Edits to a minibinder against a Klebsiella pneumoniae PadR family regulator

The binder covered a surface of the Klebsiella pneumoniae PadR family transcriptional regulator formed by the start of the first helix, a tyrosine-bearing loop with the helix after it, and an arginine-bearing stretch of the last helix. All structures and outcomes here came from computational prediction, and none was measured.

Target sequence: WLALRLIILDILSRSASHGYELIKEIETLTQGNYSPSPGVIYPTLDLLQDQGLISVEDDNGRKKILISEEGKQLHAENQEHLAHIQERLQARM

Starting binder, 87 residues: DDELELEEKFDGFIEELQAKFEEILRTEVAGVPPSEVPKRVWDRMLSLAKAMFDKYFADEEVSEEDREEMREFILHIFRKEIEAAQQ

Folding the sequences together gives this model.
Amino acid sequence: WLALRLIILDILSRSASHGYELIKEIETLTQGNYSPSPGVIYPTLDLLQDQGLISVEDDNGRKKILISEEGKQLHAENQEHLAHIQERLQARM
Amino acid sequence: DDELELEEKFDGFIEELQAKFEEILRTEVAGVPPSEVPKRVWDRMLSLAKAMFDKYFADEEVSEEDREEMREFILHIFRKEIEAAQQ
């Protein structure tokens, strides 16, 4: 079930992001073939933070989202799963 | 089942659930501050969420591990809504 968590960690492994920007980056990565709602994305971010896989910093009144060292480890351990997700996204027309 | 198809179905379920919660809060406790919503309303919403989940995914070939993770995600949403109500 947890493709969205890995997609989020993959995006954050390349650069820190903000909530709205993260939503747009998910849509870009998935080419519109998988468009999770904010109602799933934001609770997923809260869960990742509670699990210590991401952190949130204040950036001039905006929340900046960063991958943690534990998040980088999980991302590295799941590269085959991410490749499968990306293959499935490309197969969608 | 395709992992992405399951994710999309779960996203749709969460949207329906949140719309139902909004309806209950608007119709049963209109004008009540969220921090003053009776526990019985929150308990009923949780029971409804469990019933809706079981019905929505009754015919899916979903592993028990995935079902448990989905249930935990629903409980997480529920706790966050309560916390937001107390601001």

Trial 1 made D1S/E8I in the starting binder. Its Asp1 had no stable contact, while Glu8 lay against the target's Tyr34 and paired with Arg92. The edits were predicted to strengthen binding and were carried forward. Ile8 gave up the salt bridge but stayed on Tyr34, which gained a hydrogen bond from binder Asp11. A nonpolar neighbour may suit that ring, although Ser1, still out of contact, could have contributed.

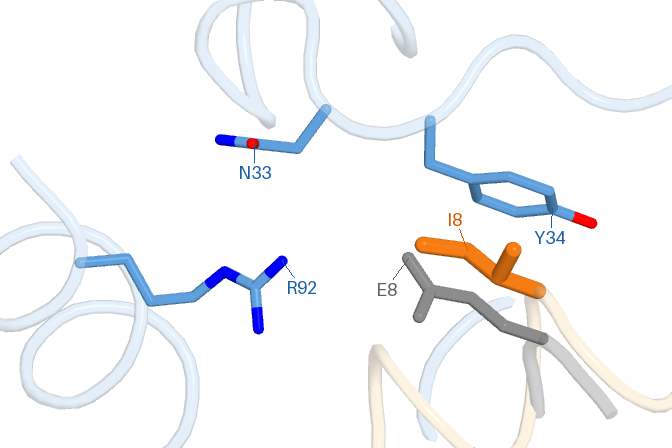
E8I beside target Asn33, Tyr34 and Arg92, with the old side chain gray, the new one orange and target residues blue. Dashes in these pictures mark polar contacts in a single prediction; the description keeps to bonds found in a majority of the models.

Trial 2 made E3D/F73L. Binder Glu3 had hydrogen-bonded to target His81, and Phe73 had covered target Val40, Pro43, Thr44 and Leu47. Against the running best, the computed outcome was a gain, and both edits were kept. Asp3 retained the bond and met target Ile85, while Leu73 held all but Val40. Smaller side chains perhaps let both helices seat better, since binder Glu7 and Glu69 gained bonds to the target's backbone.

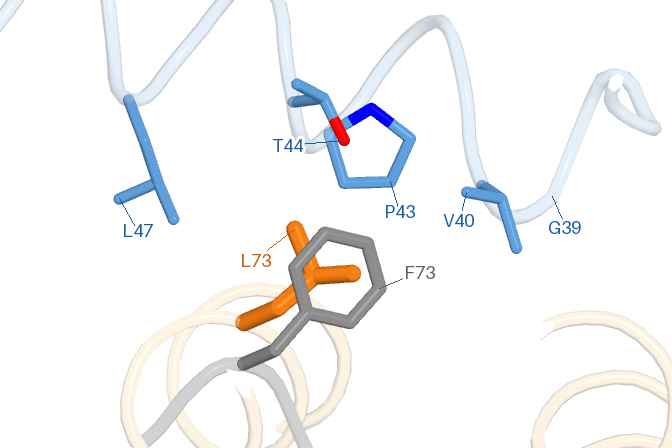
F73L with target Val40, Pro43, Thr44 and Leu47.

Trial 3 made E65W/E72K. Binder Glu65 had grazed target Trp1, and Glu72 had engaged target Arg5, Leu47 and Gln51. Predicted affinity declined sharply from the running best, and the edits were dropped. Trp65 reached target Leu2, but Lys72 lost the Arg5 salt bridge and the Gln51 hydrogen bond. A positive charge near an arginine plausibly hurt, though the bulky tryptophan may have too.

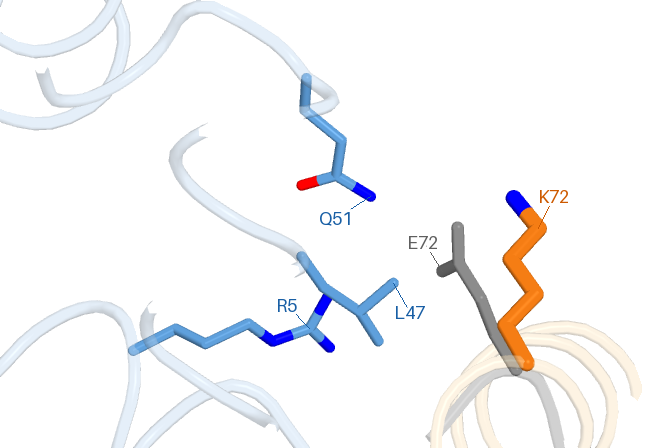
E72K with target Arg5, Leu47 and Gln51.

Trial 4 made D66E/E69A/L75V. Binder Asp66 had bonded to the backbone of target Trp1 and Leu2, Glu69 had touched both and target Arg5, and Leu75 had no stable contact. Modelled binding improved, making this the running best. Glu66 kept both bonds, Ala69 still met Trp1 and Leu2, and binder Glu7 gained a bond to Trp1's backbone. The small alanine may have left room for the target's first residues to settle between the two glutamates.

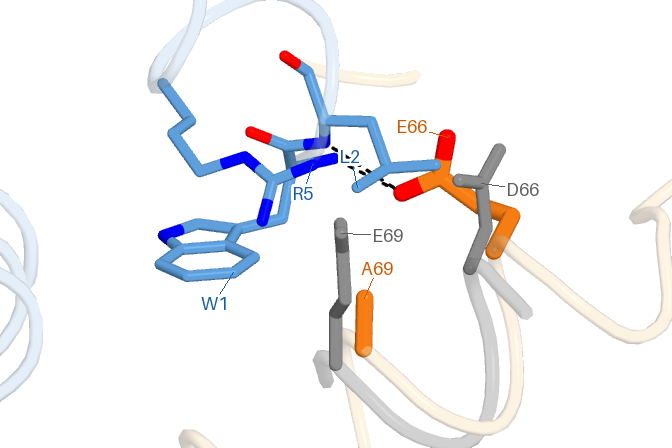
E69A and D66E with target Trp1, Leu2 and Arg5.

Trial 5 made E7M/Q18E. Binder Glu7 had hydrogen-bonded to the backbone of target Trp1, Ala3 and Leu4, and Gln18 to that of target Gly39. Introduced together, the edits impaired predicted binding and were discarded. Met7 lay against target Ala3, Leu4, Ile7 and Tyr34, but both positions lost their hydrogen bonds. A carboxylate can cap the exposed backbone amides at the start of a helix, and added nonpolar contact probably did not repay that loss.

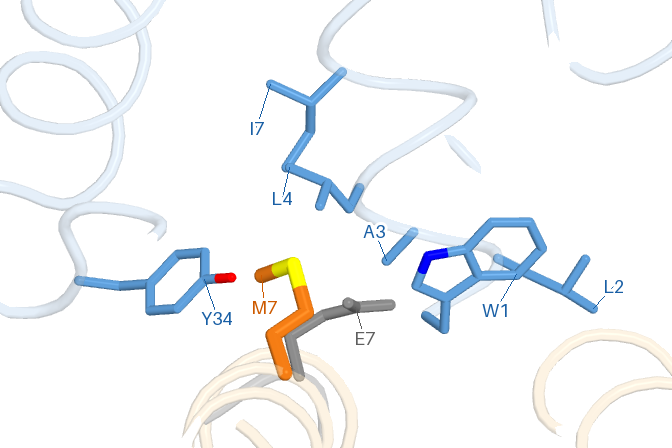
E7M with target Trp1, Ala3, Leu4, Ile7 and Tyr34.

Trial 6 made E7M/M52L, replacing the binder's capping glutamate and its noncontacting Met52. The pair was predicted to weaken binding and was not kept. Met7 made the same nonpolar contacts, and binder Asp3 lost target His81 and Ile85, suggesting that the disturbance spread along the binder's first helix.

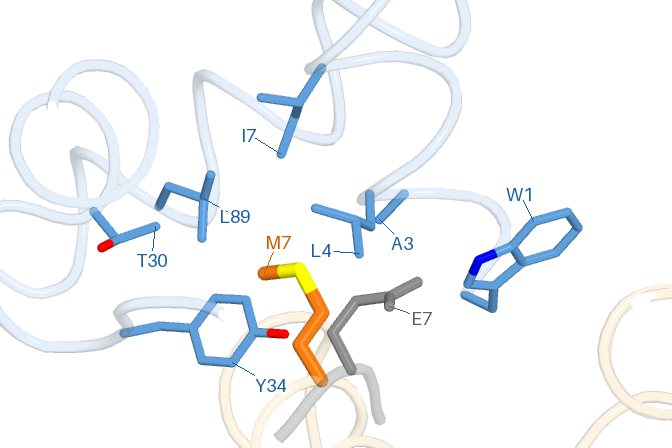
E7M with target Trp1, Leu4, Thr30, Tyr34 and Leu89.

Trial 7 made A69V/E72K/L73I. Binder Ala69 had touched target Trp1 and Leu2, Glu72 had skimmed target Leu47 and Gln51, and Leu73 had rested on target Trp1, Pro43 and Leu47. The computed outcome was a large loss, and the running best stood. Lys72 met Leu47, but Val69 lost Leu2 and Ile73 only brushed target Pro43 and Thr44. Side chains branched next to the backbone may fit this helix poorly, though the charge reversal could also have been responsible.

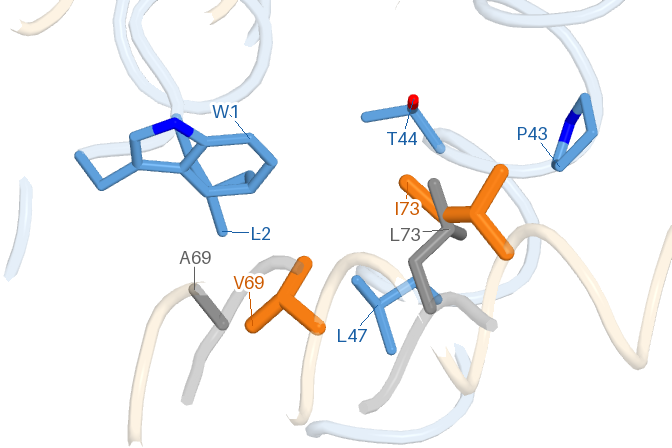
L73I and A69V with target Trp1, Leu2, Pro43, Thr44 and Leu47.

Trial 8 made E7M/I82A, changing the binder's backbone-bonding Glu7 along with Ile82, which had no stable contact. Expected affinity fell below that of the running best, which was retained. Met7 again reached target Ile7 without bonding to the backbone, and binder Asp3 lost its bond to target His81. The missing polar contacts were the likeliest cause.

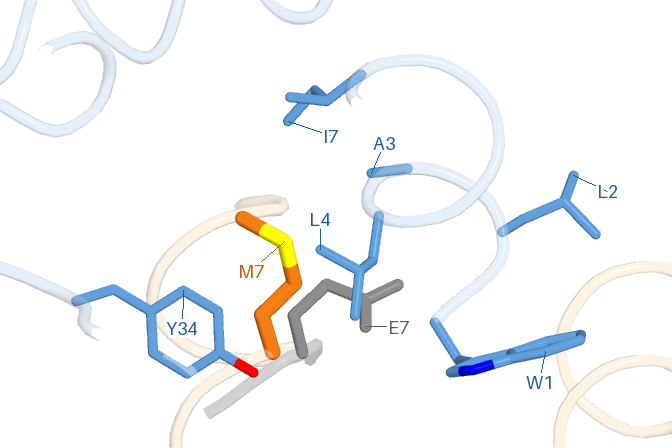
E7M among target Trp1, Leu2, Ala3, Leu4, Ile7 and Tyr34.

Trial 9 made E7M/A30G/L46F. Of these binder positions, only the capping Glu7 had steadily touched the target. Modelled binding remained about the same, and the running best stayed. Met7 again lacked the backbone bonds, but binder Glu65, Ala69 and Met70 gained contacts with target Trp1, Arg5 and Leu2, respectively. Gly30 or Phe46 may have compensated indirectly, as neither joined the interface.

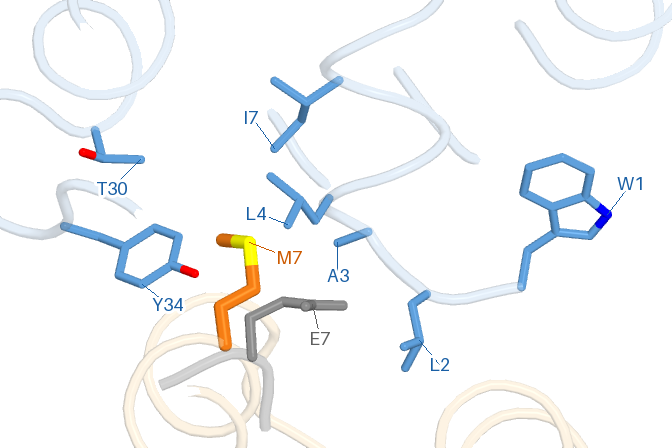
E7M with target Trp1, Leu4, Ile7, Thr30 and Tyr34.

Trial 10 made E7D/E72D/R79L. Binder Glu7 had capped the target's first helix, Glu72 had only glancing contacts, and Arg79 had no stable ones. These edits severely impaired predicted binding and were dropped. Asp7 kept backbone bonds to target Trp1 and Leu4 but not Ala3, and binder Glu66 lost its bond to Trp1. Reach may therefore matter at position 7 as well as charge.

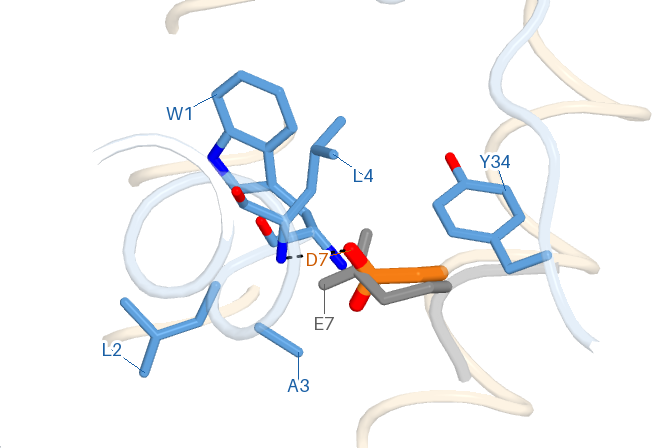
E7D with target Trp1, Ala3, Leu4 and Tyr34.

Trial 11 made D3N/I8V/H76Y. Binder Asp3 had met target Ala3, His81 and Ile85, Ile8 had touched target Tyr34, and His76 had lain on target Asp46 and Leu47. The set was predicted to weaken binding and was discarded. Tyr76 added a hydrogen bond to target Asp50 and Val8 stayed on Tyr34, but Asn3 lost its predecessor's contacts, which perhaps outweighed the new bond.

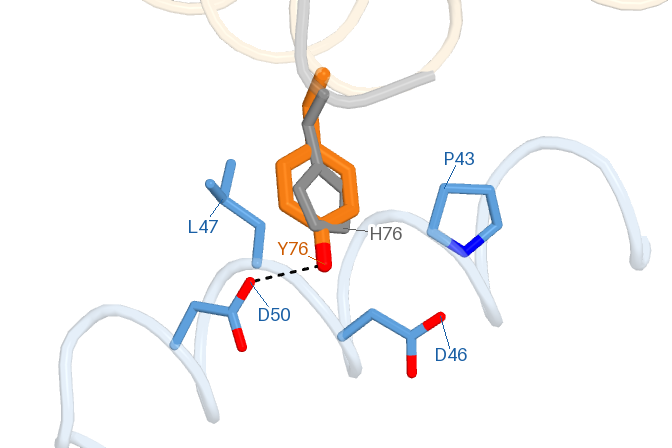
H76Y with target Pro43, Asp46, Leu47 and Asp50.

Trial 12 made E5S/I8E/A69E. Binder Glu5 had grazed target Arg92, Ile8 had sat on target Tyr34, and Ala69 on target Trp1 and Leu2. The computed result was a large loss against the running best, which stood. Ser5 touched Arg92 and Glu69 paired with target Arg5, but Glu8 hardly reached Tyr34, and binder Asp2 lost its salt bridges to target Arg88 and Arg92. With two earlier edits reversed, the loss suggested a preference for nonpolar residues at 8, 69 or both.

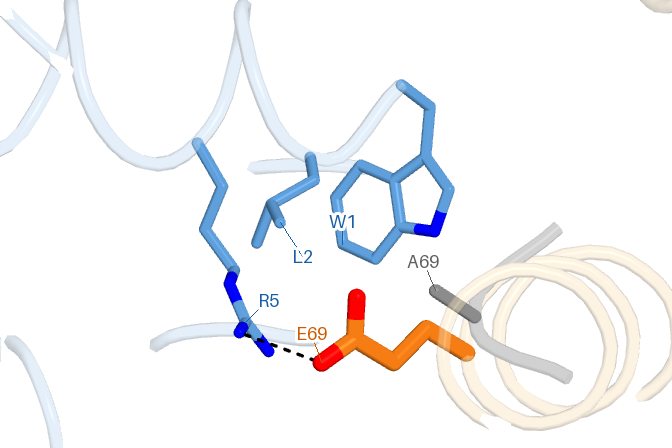
A69E with target Trp1, Leu2 and Arg5.

Trial 13 made D3Y/I8N/E65A. Binder Asp3 had bonded to target His81, while Ile8 and Glu65 had touched target Tyr34 and Leu2, respectively. Predicted affinity dropped steeply, and nothing was kept. Tyr3 lay on target Ile85 and Arg88 without the His81 bond, Asn8 bonded to the backbone of target Asn33, and Ala65 scarcely reached Leu2. The tyrosine may have crowded binder Asp2, which lost its salt bridge to target Arg92.

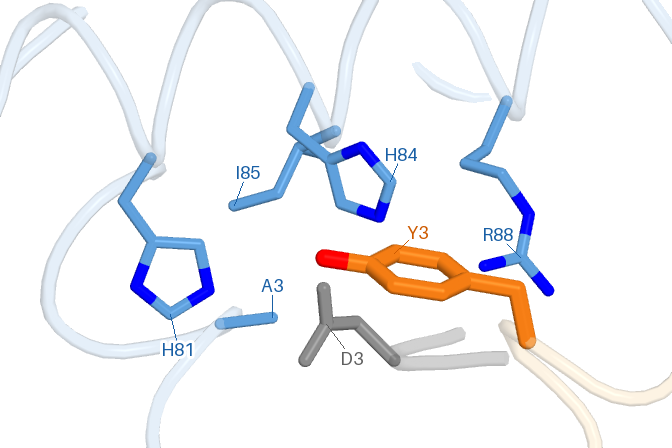
D3Y with target Ala3, His81, Ile85 and Arg88.

Trial 14 made E7K/E66I/R79A. Binder Glu7 and Glu66 had together bonded to the backbone of the target's first four residues, while Arg79 lay off the interface. Modelled binding deteriorated greatly, and the edits were dropped. The binder could not be placed reliably, so no new contacts could be read. Removing both carboxylates probably dismantled a central anchor.

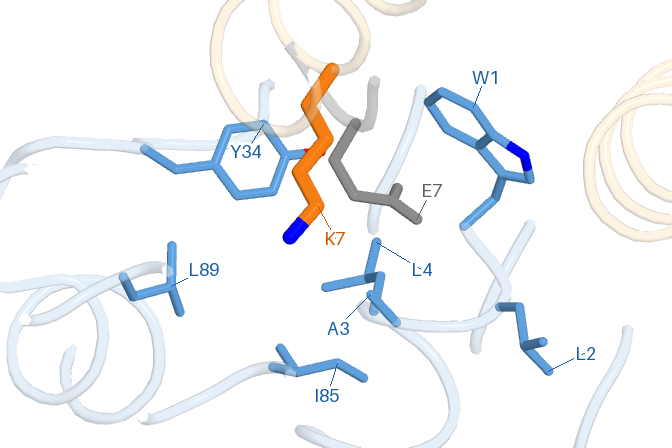
E7K with target Trp1, Leu2, Ala3, Leu4 and Tyr34.

Trial 15 made E7M/A85L, altering the binder's capping Glu7 and noncontacting Ala85. In this binder the pair strongly impaired predicted binding and was not retained. Met7 made its usual nonpolar contacts, while binder Glu66 also lost its backbone bonds to target Trp1 and Leu2. Losing bonds at both positions could explain the size of the drop.

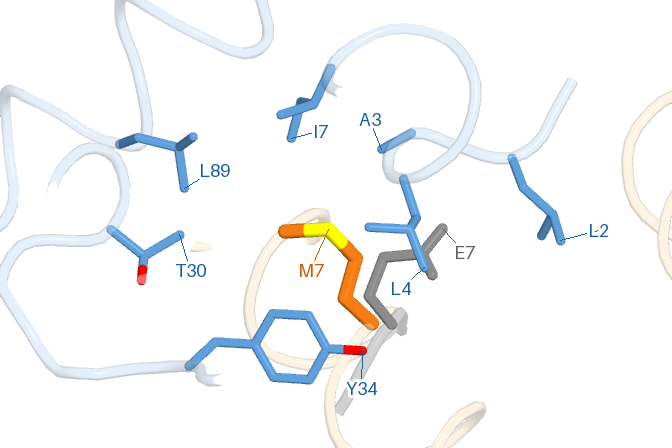
E7M with target Leu2, Ala3, Leu4, Ile7 and Tyr34.

Trial 16 made L6I/E7M. Binder Leu6 had no stable contact, unlike its backbone-bonding neighbour Glu7. The edits were predicted to weaken binding greatly and were discarded. Met7 again traded hydrogen bonds for contact with target Ile7, and binder Ala69 lost target Leu2. The contacts did not explain why this loss exceeded some others with methionine.

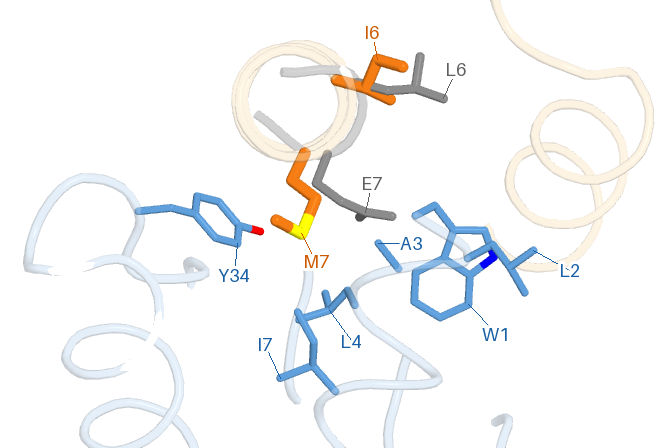
E7M and L6I with target Trp1, Leu2, Leu4, Ile7 and Tyr34.

Trial 17 made E7M/E22R, replacing the binder's capping glutamate and another that lay outside the interface. The computed outcome was a large loss, leaving the running best in place. Met7 sat as before, and binder Asp3 took over the salt bridge to target Arg88 from binder Asp2 while losing its bond to target His81. The missing cap probably contributed, and the role of Arg22 was unclear.

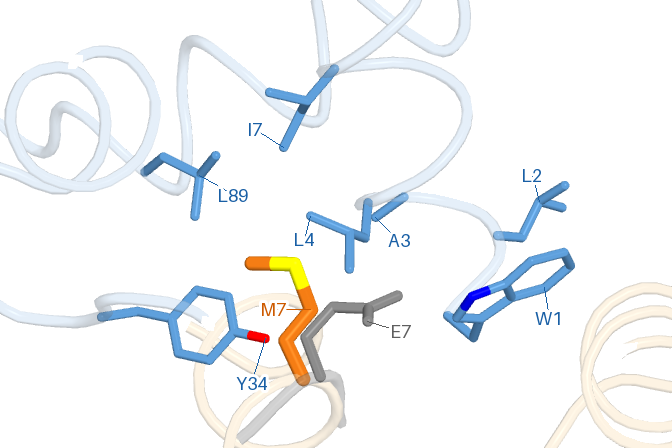
E7M with target Trp1, Ala3, Ile7, Tyr34 and Leu89.

Trial 18 made D3F/D11N/I77T. Binder Asp3 had bonded to target His81, Asp11 to target Tyr34 and Ser37, and Ile77 had rested on target Pro43. Expected affinity fell far below the running best, and the edits were dropped. Phe3 gained nonpolar contacts but lost the His81 bond, Asn11 kept Ser37 but lost Tyr34, and Thr77 only skimmed Pro43. Any of these weakened sites could have been responsible.

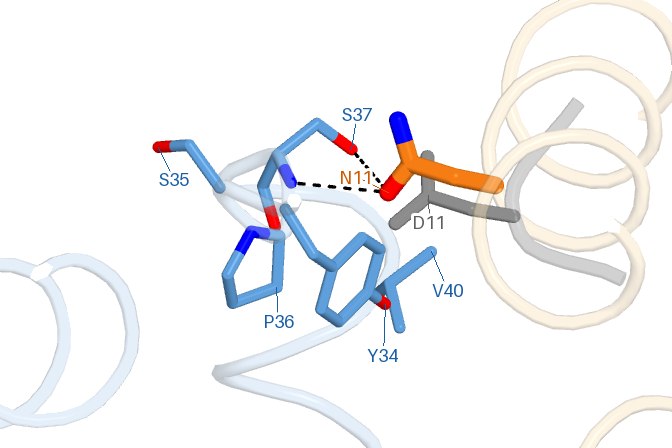
D11N with target Tyr34, Pro36, Ser37 and Val40.

The best design overall came from trial 4 and carried D1S/E3D/E8I/D66E/E69A/F73L/L75V. It was predicted to bind far better than the start, with a confidently modelled interface.

Final binder: SDDLELEIKFDGFIEELQAKFEEILRTEVAGVPPSEVPKRVWDRMLSLAKAMFDKYFADEEVSEEEREAMRELIVHIFRKEIEAAQQ

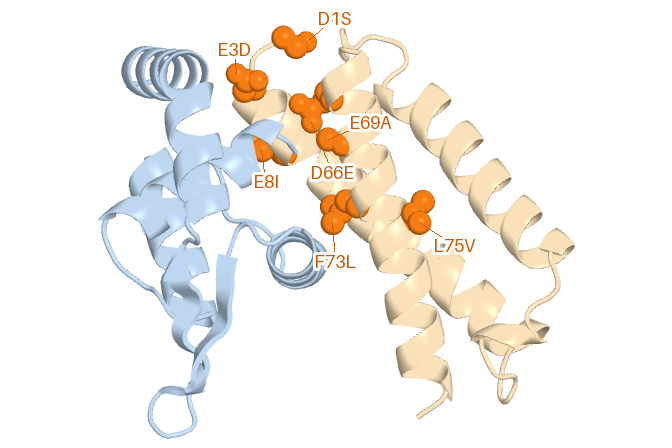
The final complex, with the target pale blue, the binder pale orange and side chains that differ from the start as orange spheres.

The predictions favored glutamates at binder positions 7 and 66, bonding to the backbone of target Trp1 through Leu4. Around that anchor, the best binder used Asp2 against target Arg88 and Arg92, Asp3 against target His81, Asp11 against target Tyr34 and Ser37, and Gln18 against the backbone of target Gly39. Its nonpolar side chains included Ile8 on target Tyr34, a small Ala69 against target Trp1 and Leu2, and Leu73 and Ile77 over target Pro43.

The predictions disfavored replacing binder Glu7: designs with methionine at best broke even, and those with aspartate or lysine fell far behind. Large predicted losses also accompanied aromatics at binder position 3, polar residues at 8, lysine at 72, and valine at 69 with isoleucine at 73. Because every trial combined edits, these preferences at single positions remained inferences.